# An antibody Fv against a bacterial DUF5675 protein

The starting design is an antibody Fv that sits across a strand and neighboring loops of a bacterial DUF5675 domain-containing protein.

Target sequence: MTVHDFPRETLTLKRIRSGDDGVFGHLFRSKEQLGVTCEDPWNDNRRGKSCIPTGRYLCVPHSGTKYKGVWEVNGVPGRSAILIHAGYTIDDTQGCILVGQTFGYLSEKPAVLNSRLTLAKLKKLLPDQFILGIQDATNLKPSKE

Starting design: VH: DVQLQESGPSLVKPSQTLSLTCSVTGDSIIREAWSWIRKFPGNRLEYMGFVQGFGDSYYNPSLKSRISITRDTSKNQYYLDLNSVTTEDTATYYCANGNFDYWGQGTLVTVSA VL: DIVLTQSPATLSVTPGNSVSLSCRASQSVDDQLHWYQQKSHESPRLLIKYATTLESGIPSRFSGSGSGTDFTLSINSVETEDFGMYFCQQSASINWTFGGGTKLEIK

Predicted complex (target, then binder):
Amino acid sequence: MTVHDFPRETLTLKRIRSGDDGVFGHLFRSKEQLGVTCEDPWNDNRRGKSCIPTGRYLCVPHSGTKYKGVWEVNGVPGRSAILIHAGYTIDDTQGCILVGQTFGYLSEKPAVLNSRLTLAKLKKLLPDQFILGIQDATNLKPSKE
Amino acid sequence: DVQLQESGPSLVKPSQTLSLTCSVTGDSIIREAWSWIRKFPGNRLEYMGFVQGFGDSYYNPSLKSRISITRDTSKNQYYLDLNSVTTEDTATYYCANGNFDYWGQGTLVTVSA
Amino acid sequence: DIVLTQSPATLSVTPGNSVSLSCRASQSVDDQLHWYQQKSHESPRLLIKYATTLESGIPSRFSGSGSGTDFTLSINSVETEDFGMYFCQQSASINWTFGGGTKLEIK
Repeated sequence: MTVHDFPRETLTLKRIRSGDDGVFGHLFRSKEQLGVTCEDPWNDNRRGKSCIPTGRYLCVPHSGTKYKGVWEVNGVPGRSAILIHAGYTIDDTQGCILVGQTFGYLSEKPAVLNSRLTLAKLKKLLPDQFILGIQDATNLKPSKE
Repeated sequence: DVQLQESGPSLVKPSQTLSLTCSVTGDSIIREAWSWIRKFPGNRLEYMGFVQGFGDSYYNPSLKSRISITRDTSKNQYYLDLNSVTTEDTATYYCANGNFDYWGQGTLVTVSA
Repeated sequence: DIVLTQSPATLSVTPGNSVSLSCRASQSVDDQLHWYQQKSHESPRLLIKYATTLESGIPSRFSGSGSGTDFTLSINSVETEDFGMYFCQQSASINWTFGGGTKLEIK
């Protein structure tokens, strides 16, 4: 194992609410909340439709031309081009992770707000590579047989 | 380029644990998910599950009570353990990466008394 | 589980002719259907990903079509190296499944 293959930072995404208009969470570095997140509803890991499974993933700088200053989430089985990028509602993503400063609404849709500013702040705070741990904390209705 | 190679016993007795190793060269296993697939006599393929480079796993529900897929990042290897095997577990076992771009050569494991 | 049914089970063809292989899913997989070739004593080889995208290094005589539940792999002007097994596989559900295969053989 080499030093460049062992990231020094771990972030935690805690998904706290799940609904048809999105999966919403908090983004932490240790105990410090860095922002909030919006993802597509879970749809069995289906490309373009679903948030990704819970677990730990390596995040690296994305080298594409359309999105600048974003991270790519590596090692998602059956998925590619899962990004951490700017956007407000699930209409702005096809399975990616949107970041923002606070929760809110755009029209009647739940959203994350100040997304571009939040992404810029994260790029200044975080190293190029980090581990993202995604946890399910949506336990308001735990027993639905 | 990434290369995968299966290793382990070719014969296992019923009720024992089938244990296989996949050795990965050409990339670090922390960068992807890594899978086990098996092909039965008669050409039926079954996806068994994956392990992510940091240790999180997914298992085919039909195998969930018997299967463990783990890894060792220092050796750049990942492993299959299948408990309580029967003759119905006789198959060629393959390791592969998460997008199935790279496959090992496969190893035939026979379960017999 | 999503069941993939491939037909026919065996397809006999004279080299130079074109063929189509069918894969039907028990529920929609959108475009998340992939095609593999497996020759005797070899590992599976990815041909087509996401229903229609030709994998790098695969000859252009291979093509894929379909979405939802009905998918087709087409081979234009079959060559002798094309004989073997063909499998479809879906990745629309986290429990990935394979079809039962079609054997392409010389007529």

Numbering runs sequentially along each chain. Every structure and every effect on binding here is a computational prediction, with nothing measured.

In CDR-H2, VH F54 lies against target R56, Y57, L58 and I131, while VH D56 forms a salt bridge with target R56. VH A33, VH F50 and VL W96 gather around target P77. VL D30 and D31 pair with target R46 and R47, and CDR-L3 hydrogen bonds to target D44.

## The CDR3 loops and the salt bridges

Is VL A92N predicted to be affinity-enhancing, affinity-reducing or neutral? Strongly affinity-reducing. The alanine only grazes target D44 and R46, yet with asparagine the Fv cannot be placed reliably. There may be too little room for a larger, polar side chain.

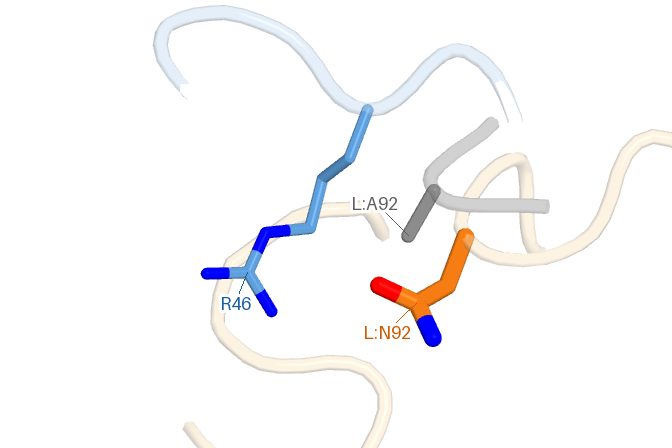
VL A92N beside target R46, with the old side chain gray, the new one orange and the target blue. Only one of the repeated predictions is pictured each time, with dashes for its possible hydrogen bonds; the text goes by what most predictions agree on, which may be fewer bonds.

What affinity change is expected for VH G98E + VL D30S? A large decrease, again without a dependable bound structure. Glutamate adds bulk and charge where glycine brushed target G78, and serine cannot keep the salt bridge to target R46. Either could be responsible.

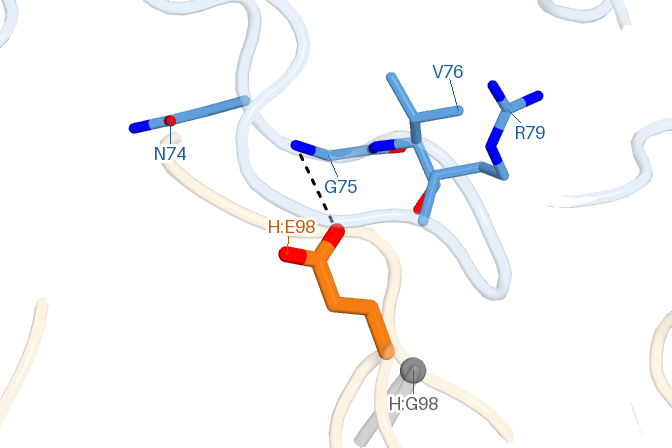
VH G98E with target N74, G75, V76 and R79.

Does VH D56L + VL D31Y improve or worsen predicted binding? It worsens it greatly, leaving the binding mode uncertain. The aspartates paired with target R56 and R47, and neither replacement is charged, which suggests that at least one pairing matters.

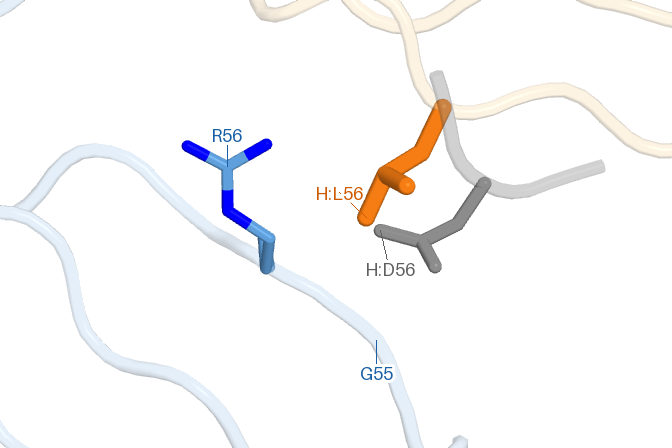
VH D56L next to target G55 and R56.

## The CDR1 loops

How would you classify VH E32N+A33S? The prediction is affinity-enhancing, and this mutant becomes the current lead. VH position 32 still skims target G75, and position 33 still rests on target P77. Across the interface, the VL A92 backbone gains a hydrogen bond to target R46. The unchanged local contacts do not reveal which mutation helps.

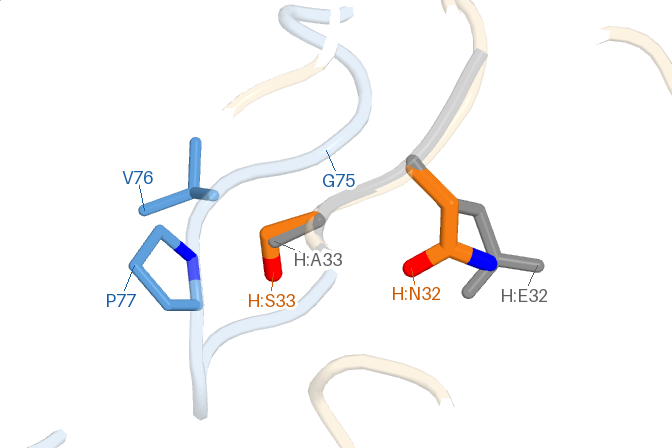
VH E32N+A33S along target G75, V76 and P77.

What is the expected affinity change for VL V29I? An increase, so it joins the current lead. Valine had no lasting contact, whereas isoleucine just reaches target R46. Elsewhere, VH R31 gains a backbone hydrogen bond with target G75 and VH N99 engages target G78 and R79, while VL S28 and Q32 lose contacts with target R46 and R47. The extra carbon may act indirectly, by shifting how the Fv sits.

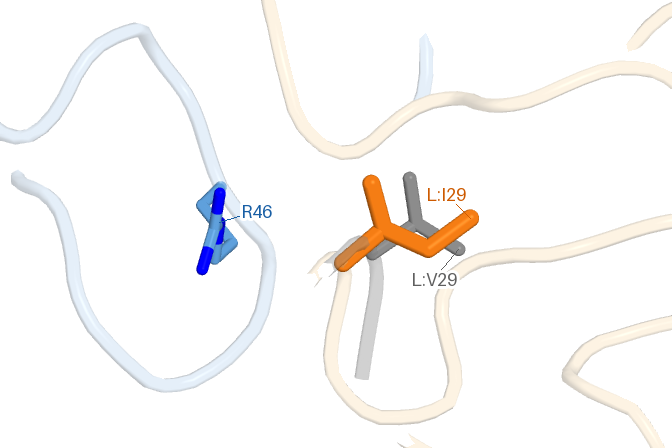
VL V29I near target R46.

## The target's strand and the P77 loop

Is modelled binding better or worse with VH F54P? Much worse. Phenylalanine covered target F6, R56, Y57, L58 and I131. Proline gives up F6, L58 and the backbone hydrogen bond to R56, and CDR-L3 loses hydrogen bonds to target D44. Its small, rigid ring probably both underfills the patch and constrains the loop.

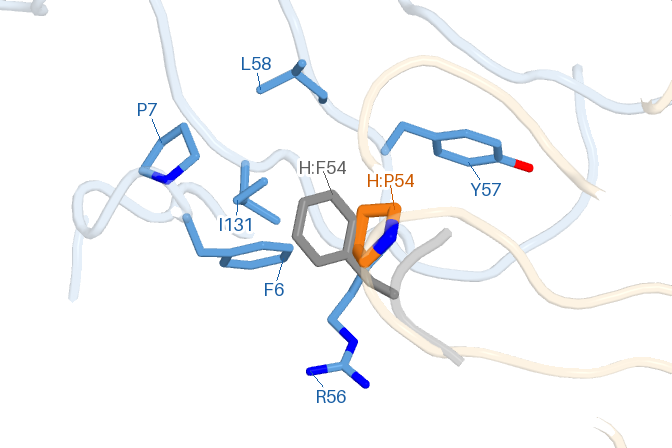
VH F54P among target F6, R56, Y57, L58 and I131.

Should VH S33N+F54D count as enhancing, reducing or neutral? It sharply reduces computed affinity, and no convincing complex emerges. Aspartate puts a charge against a largely hydrophobic patch, and asparagine may crowd target P77 where serine fitted. Their effects cannot be separated.

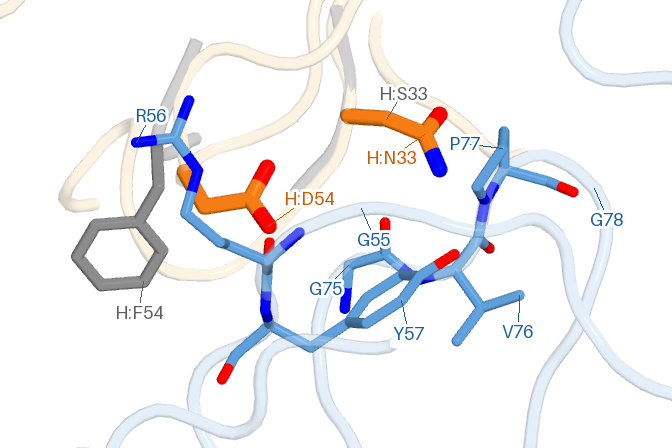
VH S33N+F54D laid onto the earlier design's pose, with target R56, Y57 and P77.

What should happen to affinity with VH R31K + VH Y58H + VL S93R? A steep drop is predicted. Lysine stays against target L58 but lacks the backbone bond to target G75, and histidine loses tyrosine's contact with target E145. VL R93 turns a hydrogen bond with target D44 into a salt bridge, but its neighbors VL A92 and I94 lose their backbone bonds to target R46 and D44. A new charge pair may not repay the loss of a close backbone fit.

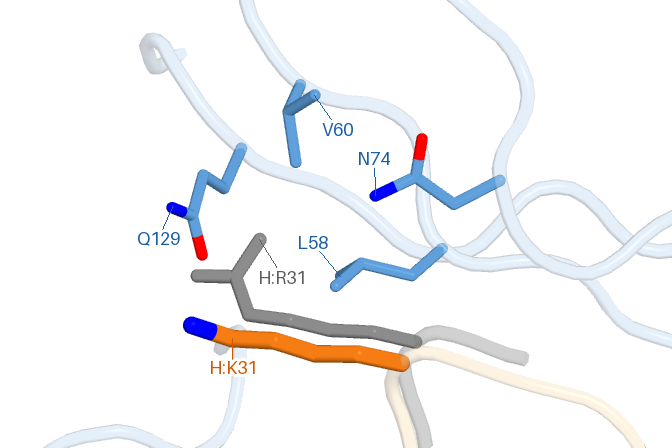
VH R31K with target L58, V60, N74 and Q129.

Does VH S57T + VL W96L help or hurt binding? Neither, by prediction, and the current lead stays. Threonine drops a faint contact with target K144, and leucine loses tryptophan's packing against target P77 and G78. That large ring seems less important than its contacts suggest.

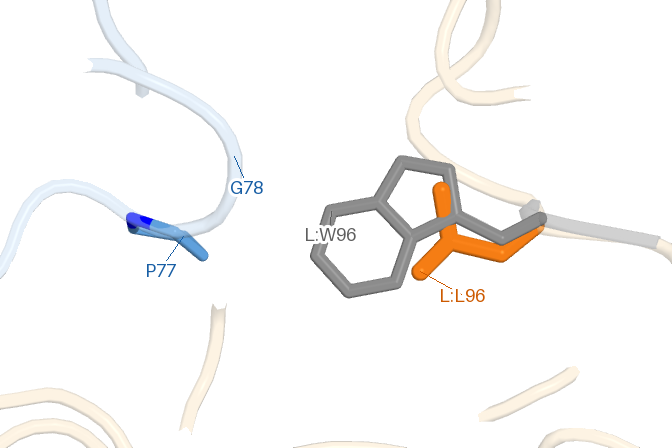
VL W96L opposite target P77 and G78.

Is VH F54M+G98A enhancing, reducing or neutral? Strongly reducing, as modelled. Methionine keeps much of phenylalanine's packing but loses target L58 and the backbone bond to target R56. Alanine presses on target P77, where glycine only brushed the loop. A flexible chain may replace a flat ring poorly, or the added methyl may be unwelcome.

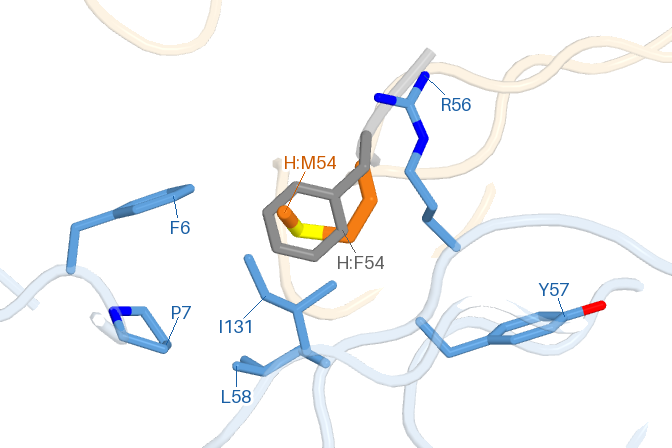
VH F54M among target F6, R56, Y57, L58 and I131.

Which way is affinity expected to move with VH Q52L + VH S57T + VL T52S? Up, and all three mutations enter the current lead. Glutamine hydrogen bonded to and lay against target Y57. Leucine trades that bond for broader packing across target G55, Y57 and P77, while the other two new residues make no sustained contact. VH S33 takes over from VH R31 in bonding to the target G75 backbone, and VL Q32 regains its bond to target R47. A better hydrophobic fit by leucine is a plausible cause, though it is never tested alone.

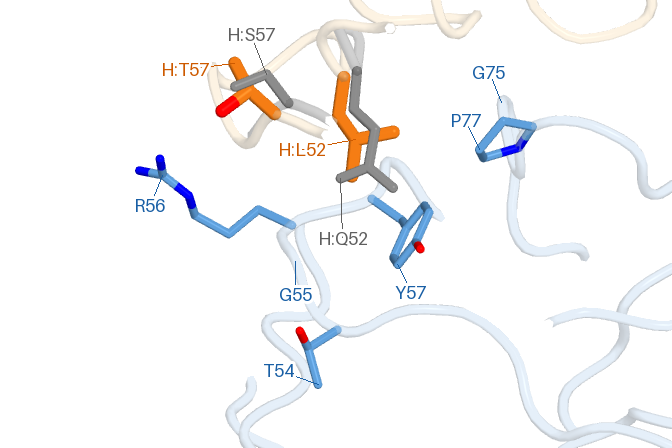
VH Q52L+S57T with target G55, R56, Y57 and P77.

## The rim and the strand beside it

Does VL S28R strengthen or weaken predicted binding? Neither, and it is not kept. Arginine, like serine, makes only glancing contact with target R46, so its length and charge appear to find no partner.

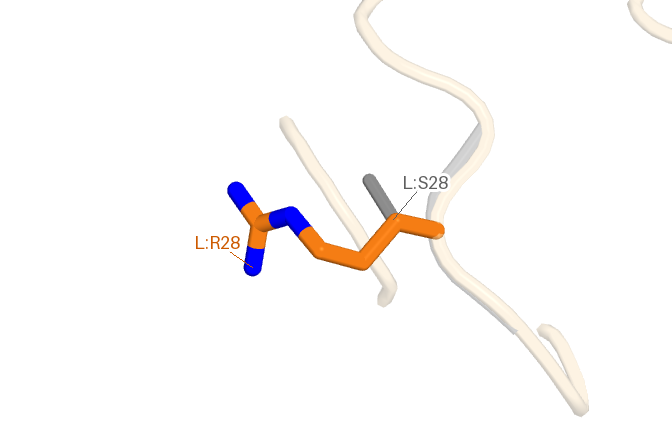
VL S28R, with no target residue close enough to draw.

How would you class VH R31W? As affinity-reducing in the prediction. Arginine lightly touched target L58, N74 and G75. Tryptophan settles on L58, and VL Q32 loses its hydrogen bond to target R47. These contacts do not clearly explain the decline.

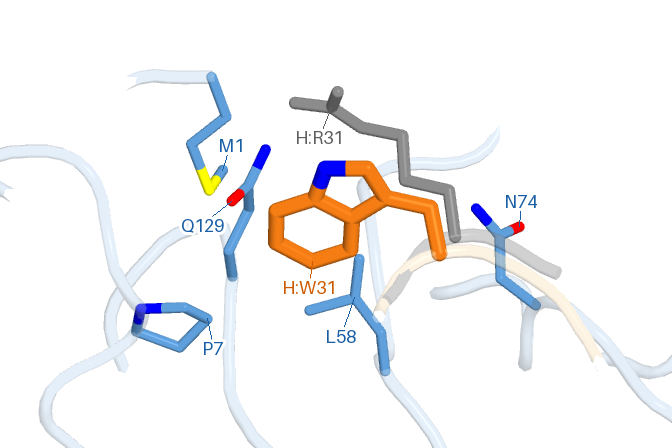
VH R31W near target P7, L58, N74 and Q129.

What affinity change is expected from VH I30W? None to speak of, so isoleucine stays. Tryptophan turns light contacts with target F6, P7 and L58 into firm packing and adds target D5, while the VL Q32 bond to target R47 again disappears. Covering more of the rim need not improve a design.

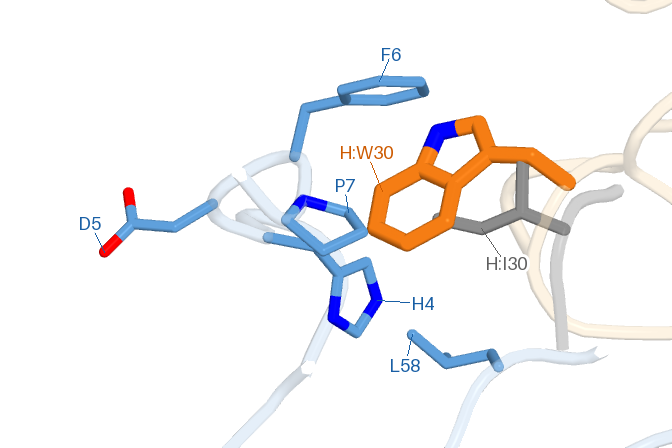
VH I30W beside target D5, F6, P7 and L58.

Does VH F54Y+D56G improve or worsen binding? It is predicted to worsen it considerably. Tyrosine keeps the backbone bond to target R56 but loses target F6 and Y57. Glycine surrenders the salt bridge, hydrogen bond and packing that aspartate made with target R56. That loss looks costly, although the added hydroxyl could also contribute.

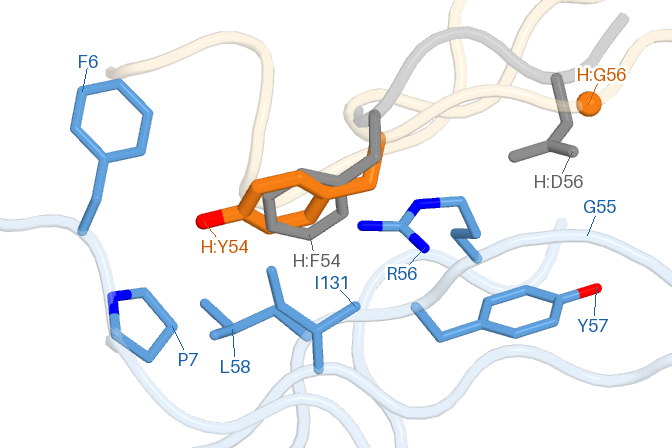
VH F54Y+D56G with target F6, G55, R56, Y57 and L58.

## The whole interface

The best design carries VH E32N+A33S+Q52L+S57T and VL V29I+T52S. It has a confidently modelled interface and is predicted to bind far better than the start.

Final design: VH: DVQLQESGPSLVKPSQTLSLTCSVTGDSIIRNSWSWIRKFPGNRLEYMGFVLGFGDTYYNPSLKSRISITRDTSKNQYYLDLNSVTTEDTATYYCANGNFDYWGQGTLVTVSA VL: DIVLTQSPATLSVTPGNSVSLSCRASQSIDDQLHWYQQKSHESPRLLIKYASTLESGIPSRFSGSGSGTDFTLSINSVETEDFGMYFCQQSASINWTFGGGTKLEIK

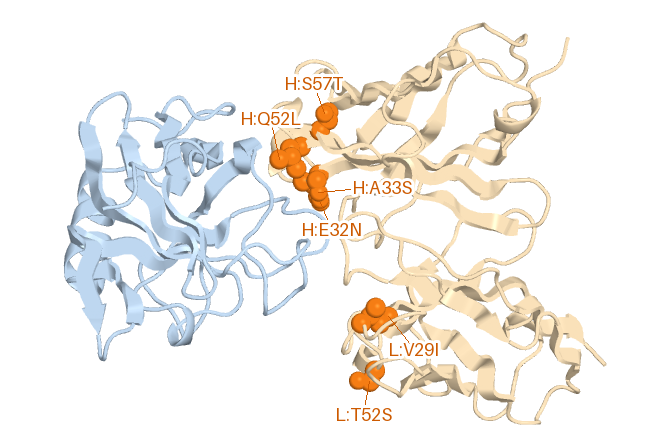
The final complex, with the target pale blue, the binder pale orange and side chains that differ from the start as orange spheres.

At the target's strand, the predictions favor phenylalanine at VH 54 on the hydrophobic patch, aspartate at VH 56 against target R56, and probably leucine at VH 52 between target Y57 and P77. Along target G75 to R79, they favor small or polar residues that bond to the backbone: VH S33, G98 and N99. At the target's basic loop, they favor acidic VL D30 and D31 facing R46, R47 and K49, with isoleucine at VL 29, a small VL A92, and the VL I94 backbone paired with target D44.

Several of these preferences rest on combined mutations, so they are provisional. With that caution, the predictions argue against replacing VH F54, stripping out the acidic partners, or enlarging VL A92 and VH G98, and they show no reward for bulky additions at VL 28, VH 30 or VH 31.